# Side-chain substitutions in a minibinder against a *Thiohalorhabdus denitrificans* protein

The starting design is a helical minibinder of 77 residues that lies against a largely loop-built surface of its target, a nucleotidyltransferase domain-containing protein from *Thiohalorhabdus denitrificans*.

Target sequence: MVRTIASSPGQPIPERVQEVALLAAAAVREELGPGARVVWFGSWPRGQARPRSDLDLGVERDPAISPGELAKARERLEDLPTLYSVDLVDLGEAGPTLREEVEREGMAL

Starting design: MSGFEEELEELFDIAMDLLEELKKRGGSREFAKAFKRFYFEFYFDYKEVQNEEDAREVARLFRKSLKSMVMKALKSS

Binder residues Phe12, Met16 and Leu19 of helix 1 and Phe31, Phe35 and Lys36 of helix 2 gather around target Leu83. The binder's Lys23 and Ala32 meet target Pro81, while its Phe12 and Tyr39 lie against target Arg52. All structures and changes in binding described here come from computation, not measurement. Each candidate is made from, and compared with, the best design so far, called the template.

## 1. L8G

Binder Leu8, in helix 1, has no stable contact with the target. Replacing it with glycine is predicted to weaken binding, and the candidate cannot be placed reliably. The contacts do not explain this, although glycine may destabilize the helix.

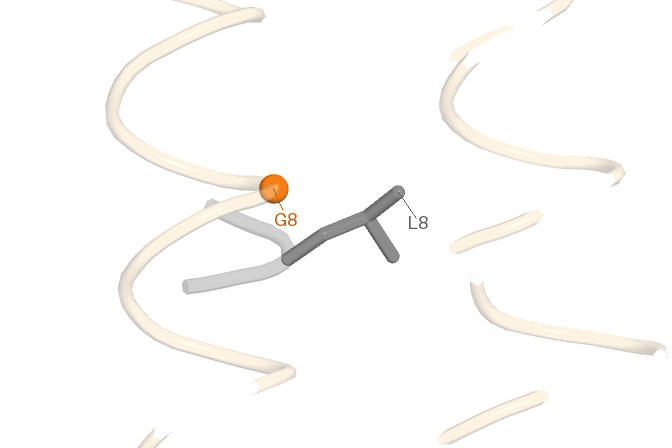
L8G overlaid on the template's pose, with the old side chain gray and the new residue orange; target residues, blue in other close-ups, are too distant to appear. In every panel, a dashed line is a polar contact in that particular model; the text counts only contacts that most of the models share.

## 2. K23G

This substitution removes the helix 1 lysine side chain that rests against target Pro81. Predicted binding is reduced. No dependable pose emerges, perhaps because glycine has nothing to replace the methylene groups that covered the proline ring.

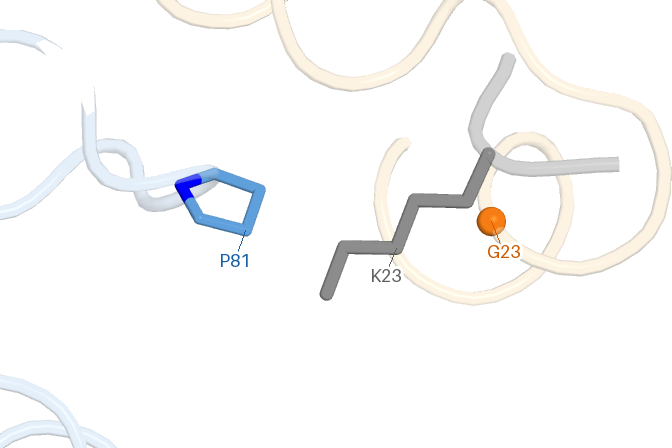
K23G beside target Pro81.

## 3. E5Y

Tyrosine replaces binder Glu5, a helix 1 residue without a persistent target partner. The change is predicted to be damaging and leaves the binding mode uncertain. Losing negative charge near target Arg50 and Arg52 may matter, but no contact establishes this.

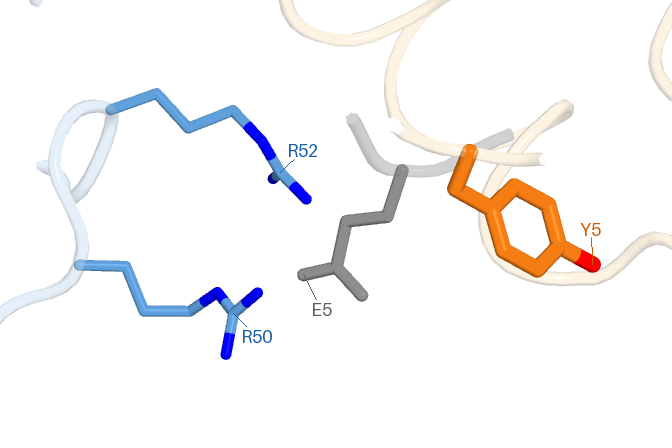
E5Y overlaid on the template's pose, with target Arg50 and Arg52.

## 4. K33V

Binder Lys33, which forms a salt bridge from helix 2 to target Asp79, becomes valine. This is predicted to impair binding, and no reliable complex results. Valine cannot pair with a carboxylate and is a poorer helix former; either could contribute.

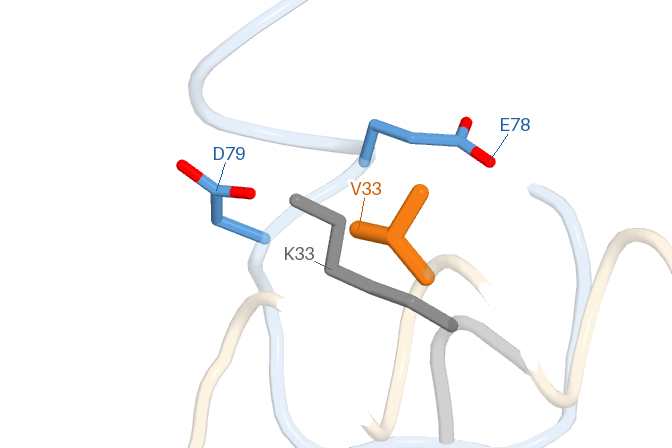
K33V overlaid on the template's pose, with target Glu78 and Asp79.

## 5. F12I

In helix 1, Phe12 lies against target Arg52, Leu83 and Tyr84. Isoleucine here is predicted to weaken binding greatly. The candidate has no convincing placement, suggesting that a short, branched side chain cannot span the two target loops as the ring does.

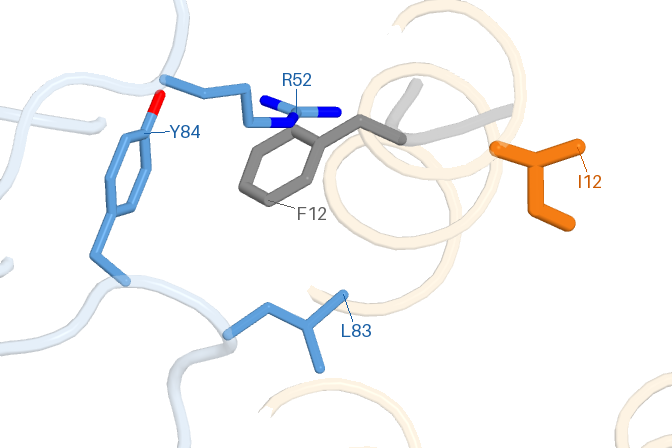
F12I with target Arg52, Leu83 and Tyr84.

## 6. K36V

Valine replaces Lys36 of helix 2, which hydrogen-bonds to the target backbone at Glu78 and Thr82 and contacts target Leu83. Predicted binding is sharply reduced, and the pose is unresolved. The likely cause is that valine lacks both the reach and the amino group needed to engage backbone carbonyls.

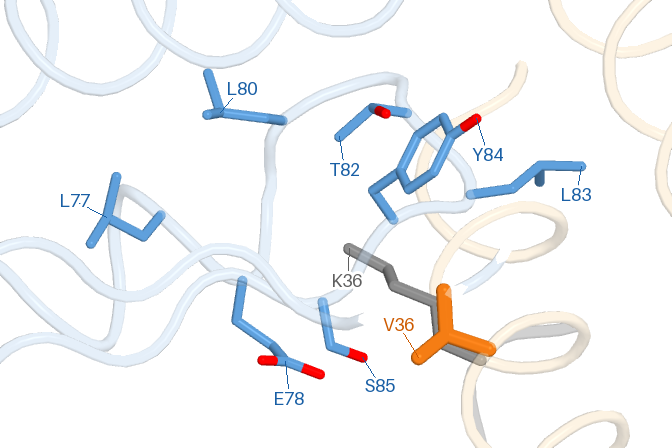
V36 of the K36V candidate overlaid on the template's pose, with target residues including Glu78, Leu80, Thr82 and Leu83.

## 7. F12L

Leucine takes the place of binder Phe12 against target Arg52, Leu83 and Tyr84. The substitution is predicted to be damaging, with no trustworthy pose. Leucine suits a helix better than isoleucine, which may explain the smaller penalty, but hydrophobicity alone seems insufficient.

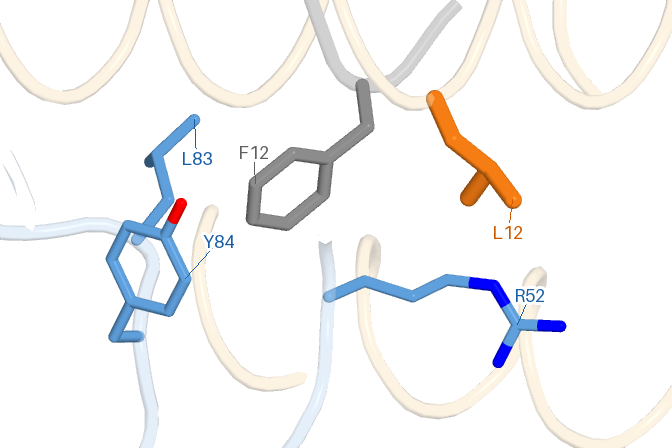
F12L overlaid on the template's pose, with target Arg52, Leu83 and Tyr84.

## 8. R29N

Arg29 of helix 2 only grazes target Asp79. With asparagine in its place, predicted binding is reduced and the binder's position becomes uncertain. So marginal a contact explains little, though the positive charge may have complemented the nearby acid.

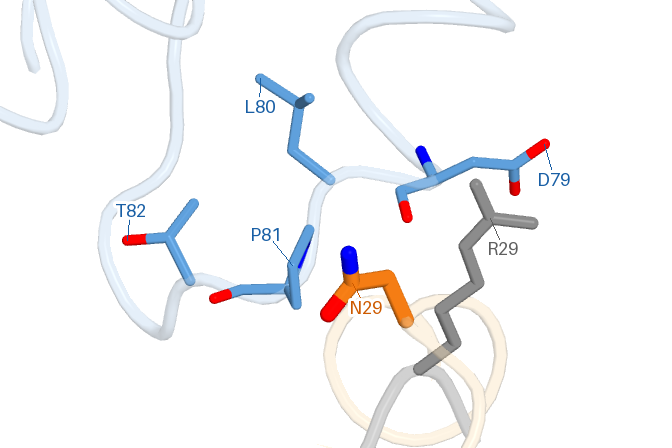
R29N overlaid on the template's pose, with target Asp79, Leu80, Pro81 and Thr82.

## 9. Y43Q

Glutamine replaces Tyr43, a helix 2 residue with no lasting target contact. The substitution is predicted to be advantageous, and this candidate becomes the template. Binder Gln43 has no regular partner either, so direct contacts do not account for the gain.

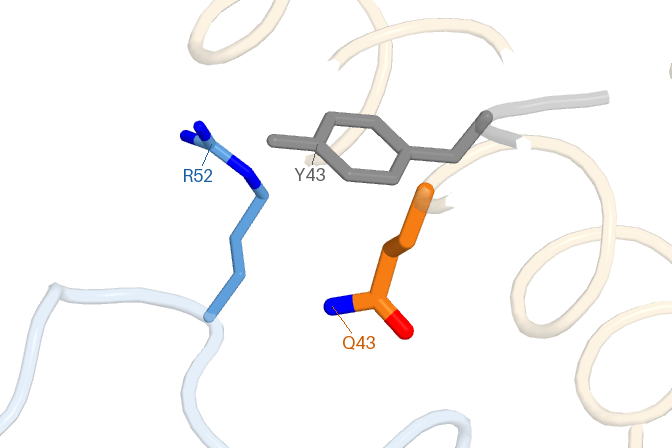
Y43Q with target Arg52.

## 10. F12H

Histidine puts a smaller, polar ring where binder Phe12 meets target Arg52, Leu83 and Tyr84. This is predicted to impair binding severely, and no credible complex is found. Taken with the aliphatic replacements, the result suggests that the site needs a ring that is also hydrophobic.

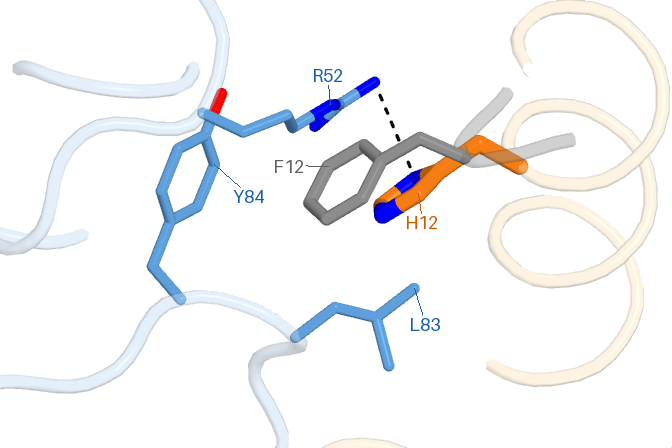
F12H with target Arg52, Leu83 and Tyr84.

## 11. K33N

In the current template, binder Lys33 touches target Glu78 as well as pairing with target Asp79. Asparagine is predicted to be highly damaging, leaving no well-defined pose. Like valine, it is short, neutral and less suited to a helix, so these possible causes cannot be separated.

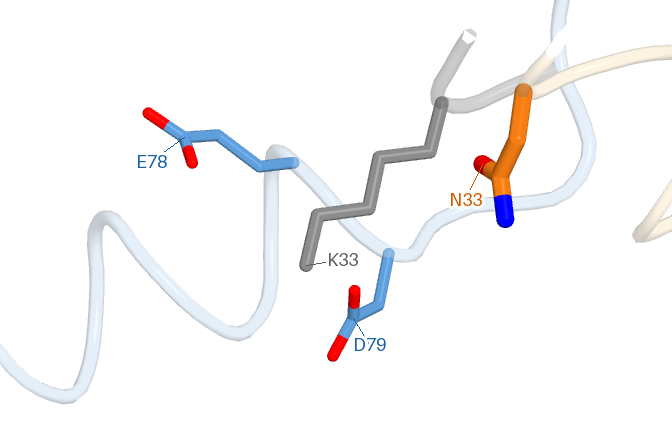
K33N with target Glu78 and Asp79.

## 12. Y39H

Tyr39 of helix 2, which lies along target Arg52 and now hydrogen-bonds to it, becomes histidine. Predicted binding is reduced. The new residue only brushes the arginine, probably for lack of reach, and an added contact between binder Met16 and target Arg16 does not compensate.

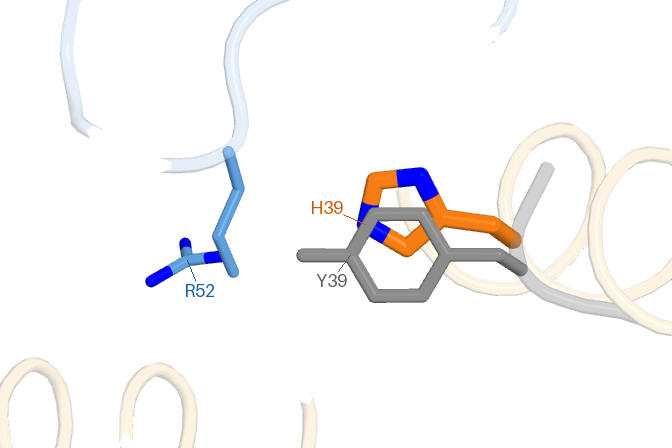
Y39H with target Arg52.

## 13. A32R

The small Ala32 of helix 2 sits against target Pro81. Arginine at this position is predicted to weaken binding substantially. The binder cannot be positioned with confidence, plausibly because a long, charged side chain crowds a place of close approach.

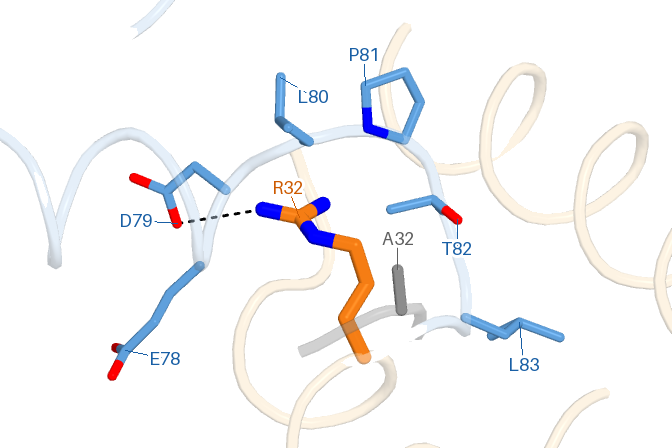
A32R with the target segment from Glu78 to Leu83.

## 14. K23E

Glutamate reverses the charge of binder Lys23, the neighbour of target Pro81. The reversal is predicted to impair binding. Contact with the proline becomes faint, although binder Met16 gains contact with target Arg16. A shorter chain ending in a carboxylate probably offers the ring too little nonpolar surface.

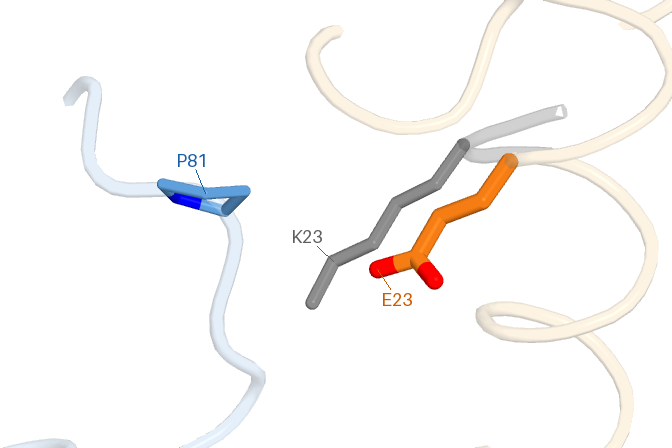
K23E beside target Pro81.

## 15. E9N

Asparagine replaces Glu9 of helix 1, which contacts target Pro51 and Arg52 and forms a salt bridge with the latter. Predicted binding is improved, and E9N joins Y43Q in the template. Binder Asn9 stays against the proline and hydrogen-bonds to the arginine. A compact amide may fit this loop better than the longer acid, even without its charge.

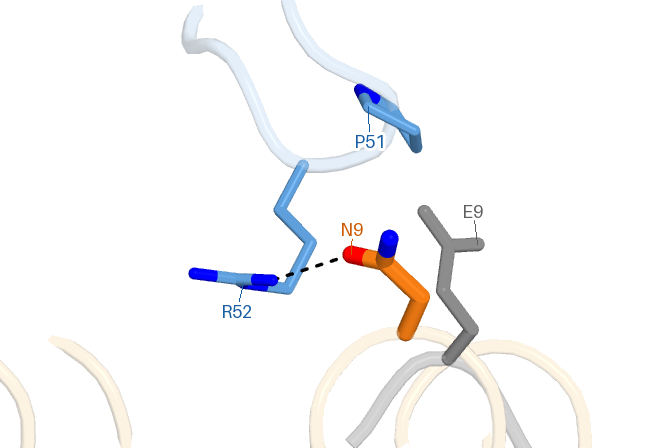
E9N with target Pro51 and Arg52.

## 16. A32I

Isoleucine adds nonpolar bulk where binder Ala32 meets target Pro81. It is predicted to be very damaging, and the complex has no reliable arrangement. Since charged and hydrophobic replacements fare alike, limited space is the likeliest explanation.

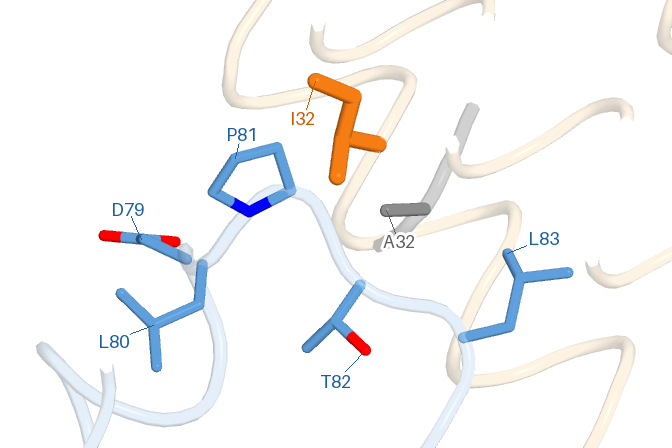
A32I overlaid on the template's pose, with target Asp79 through Leu83.

## 17. L8G

Glycine is tried again at binder Leu8, which in this template leans on target Arg52. Predicted binding is greatly reduced. The glycine scarcely reaches the arginine, and binder Met16 loses contact with target Tyr84. Binder Lys33 gains packing against target Asp79, while binder Lys47 approaches the like-charged target Arg50. Lost packing and a more flexible helix may together shift the interface.

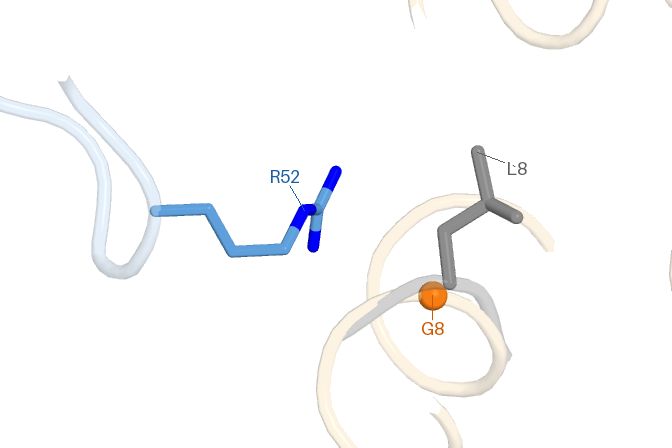
L8G with target Arg52.

## 18. L8F

Phenylalanine enlarges the side chain at binder Leu8, beside target Arg52. This is predicted to weaken binding. Despite its size, the ring makes only glancing contact with the arginine, which suggests that leucine's shape matters more than bulk.

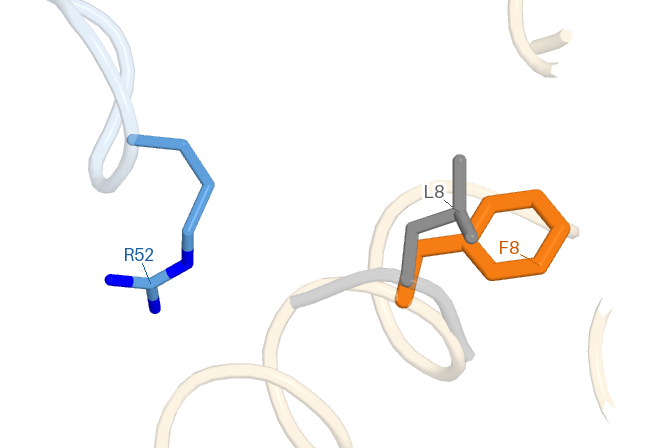
L8F with target Arg52.

## 19. K23L

Leucine replaces binder Lys23 against target Pro81. The substitution is predicted to strengthen binding and is retained. Leucine keeps the proline contact, consistent with a preference for nonpolar surface that glycine and glutamate satisfy poorly.

Elsewhere, binder Asp17 and Glu20 gain salt bridges to target Arg16, and binder Met16 reaches target Thr82. Binder Phe31 leaves target Leu83, while target Asp79 loses its backbone hydrogen bond with binder Arg29 and its salt bridge with binder Lys33. The benefit may therefore reflect a wider resettling, in which that salt bridge appears dispensable.

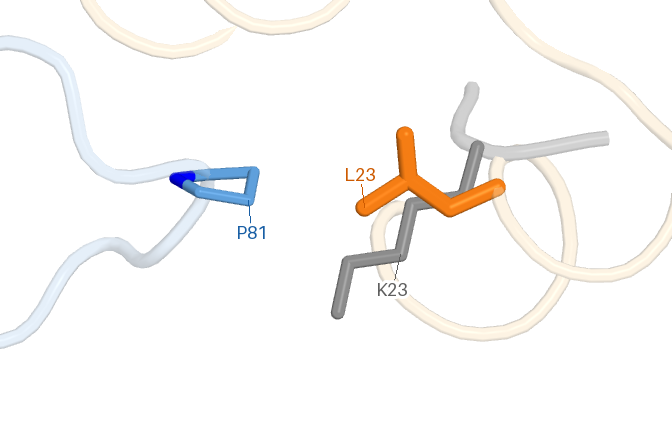
K23L beside target Pro81.

## The final design and what the target favors

The best design overall carries E9N/K23L/Y43Q. Its interface is modelled with confidence, and predicted binding is greatly improved over the start.

Final design: MSGFEEELNELFDIAMDLLEELLKRGGSREFAKAFKRFYFEFQFDYKEVQNEEDAREVARLFRKSLKSMVMKALKSS

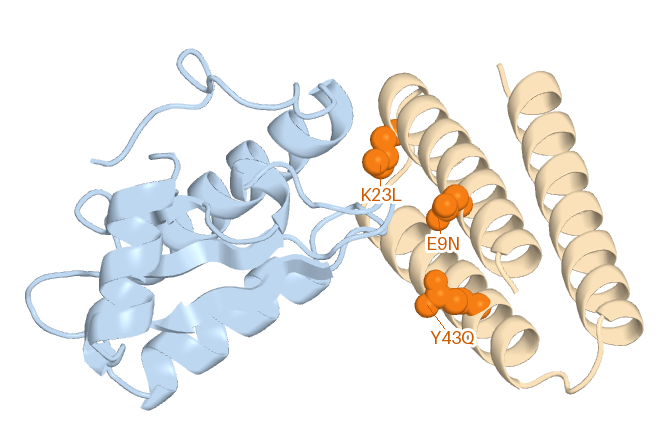
The final complex, with the target pale blue, the binder pale orange and the side chains of E9N/K23L/Y43Q as orange spheres.

The predictions favor a hydrophobic enclosure for target Leu83, supplied here by binder Phe12, Met16, Leu19, Phe35, Tyr39 and Phe40. Position 12 does best with phenylalanine, which also reaches target Arg52 and Tyr84. Alongside it, the long binder Lys36 donates hydrogen bonds to the target backbone at Glu78, Leu80 and Thr82. Target Pro81 is best met by a small alanine at binder position 32 and a nonpolar leucine at 23.

Around target Arg52, the favored arrangement combines packing from binder Leu8, a hydrogen bond from binder Asn9 and a salt bridge from binder Glu5. Tyrosine is preferred to histidine at binder position 39, and glutamine to tyrosine at 43. The binder's acidic Asp13, Asp17 and Glu20 pair with target Arg16, although no candidate tests them individually.

The predictions argue against glycine at binder positions 8 and 23, an acid at 23, bulk at 32, aliphatic or polar replacements at 12, and short neutral residues in place of the long basic ones at 29, 33 and 36.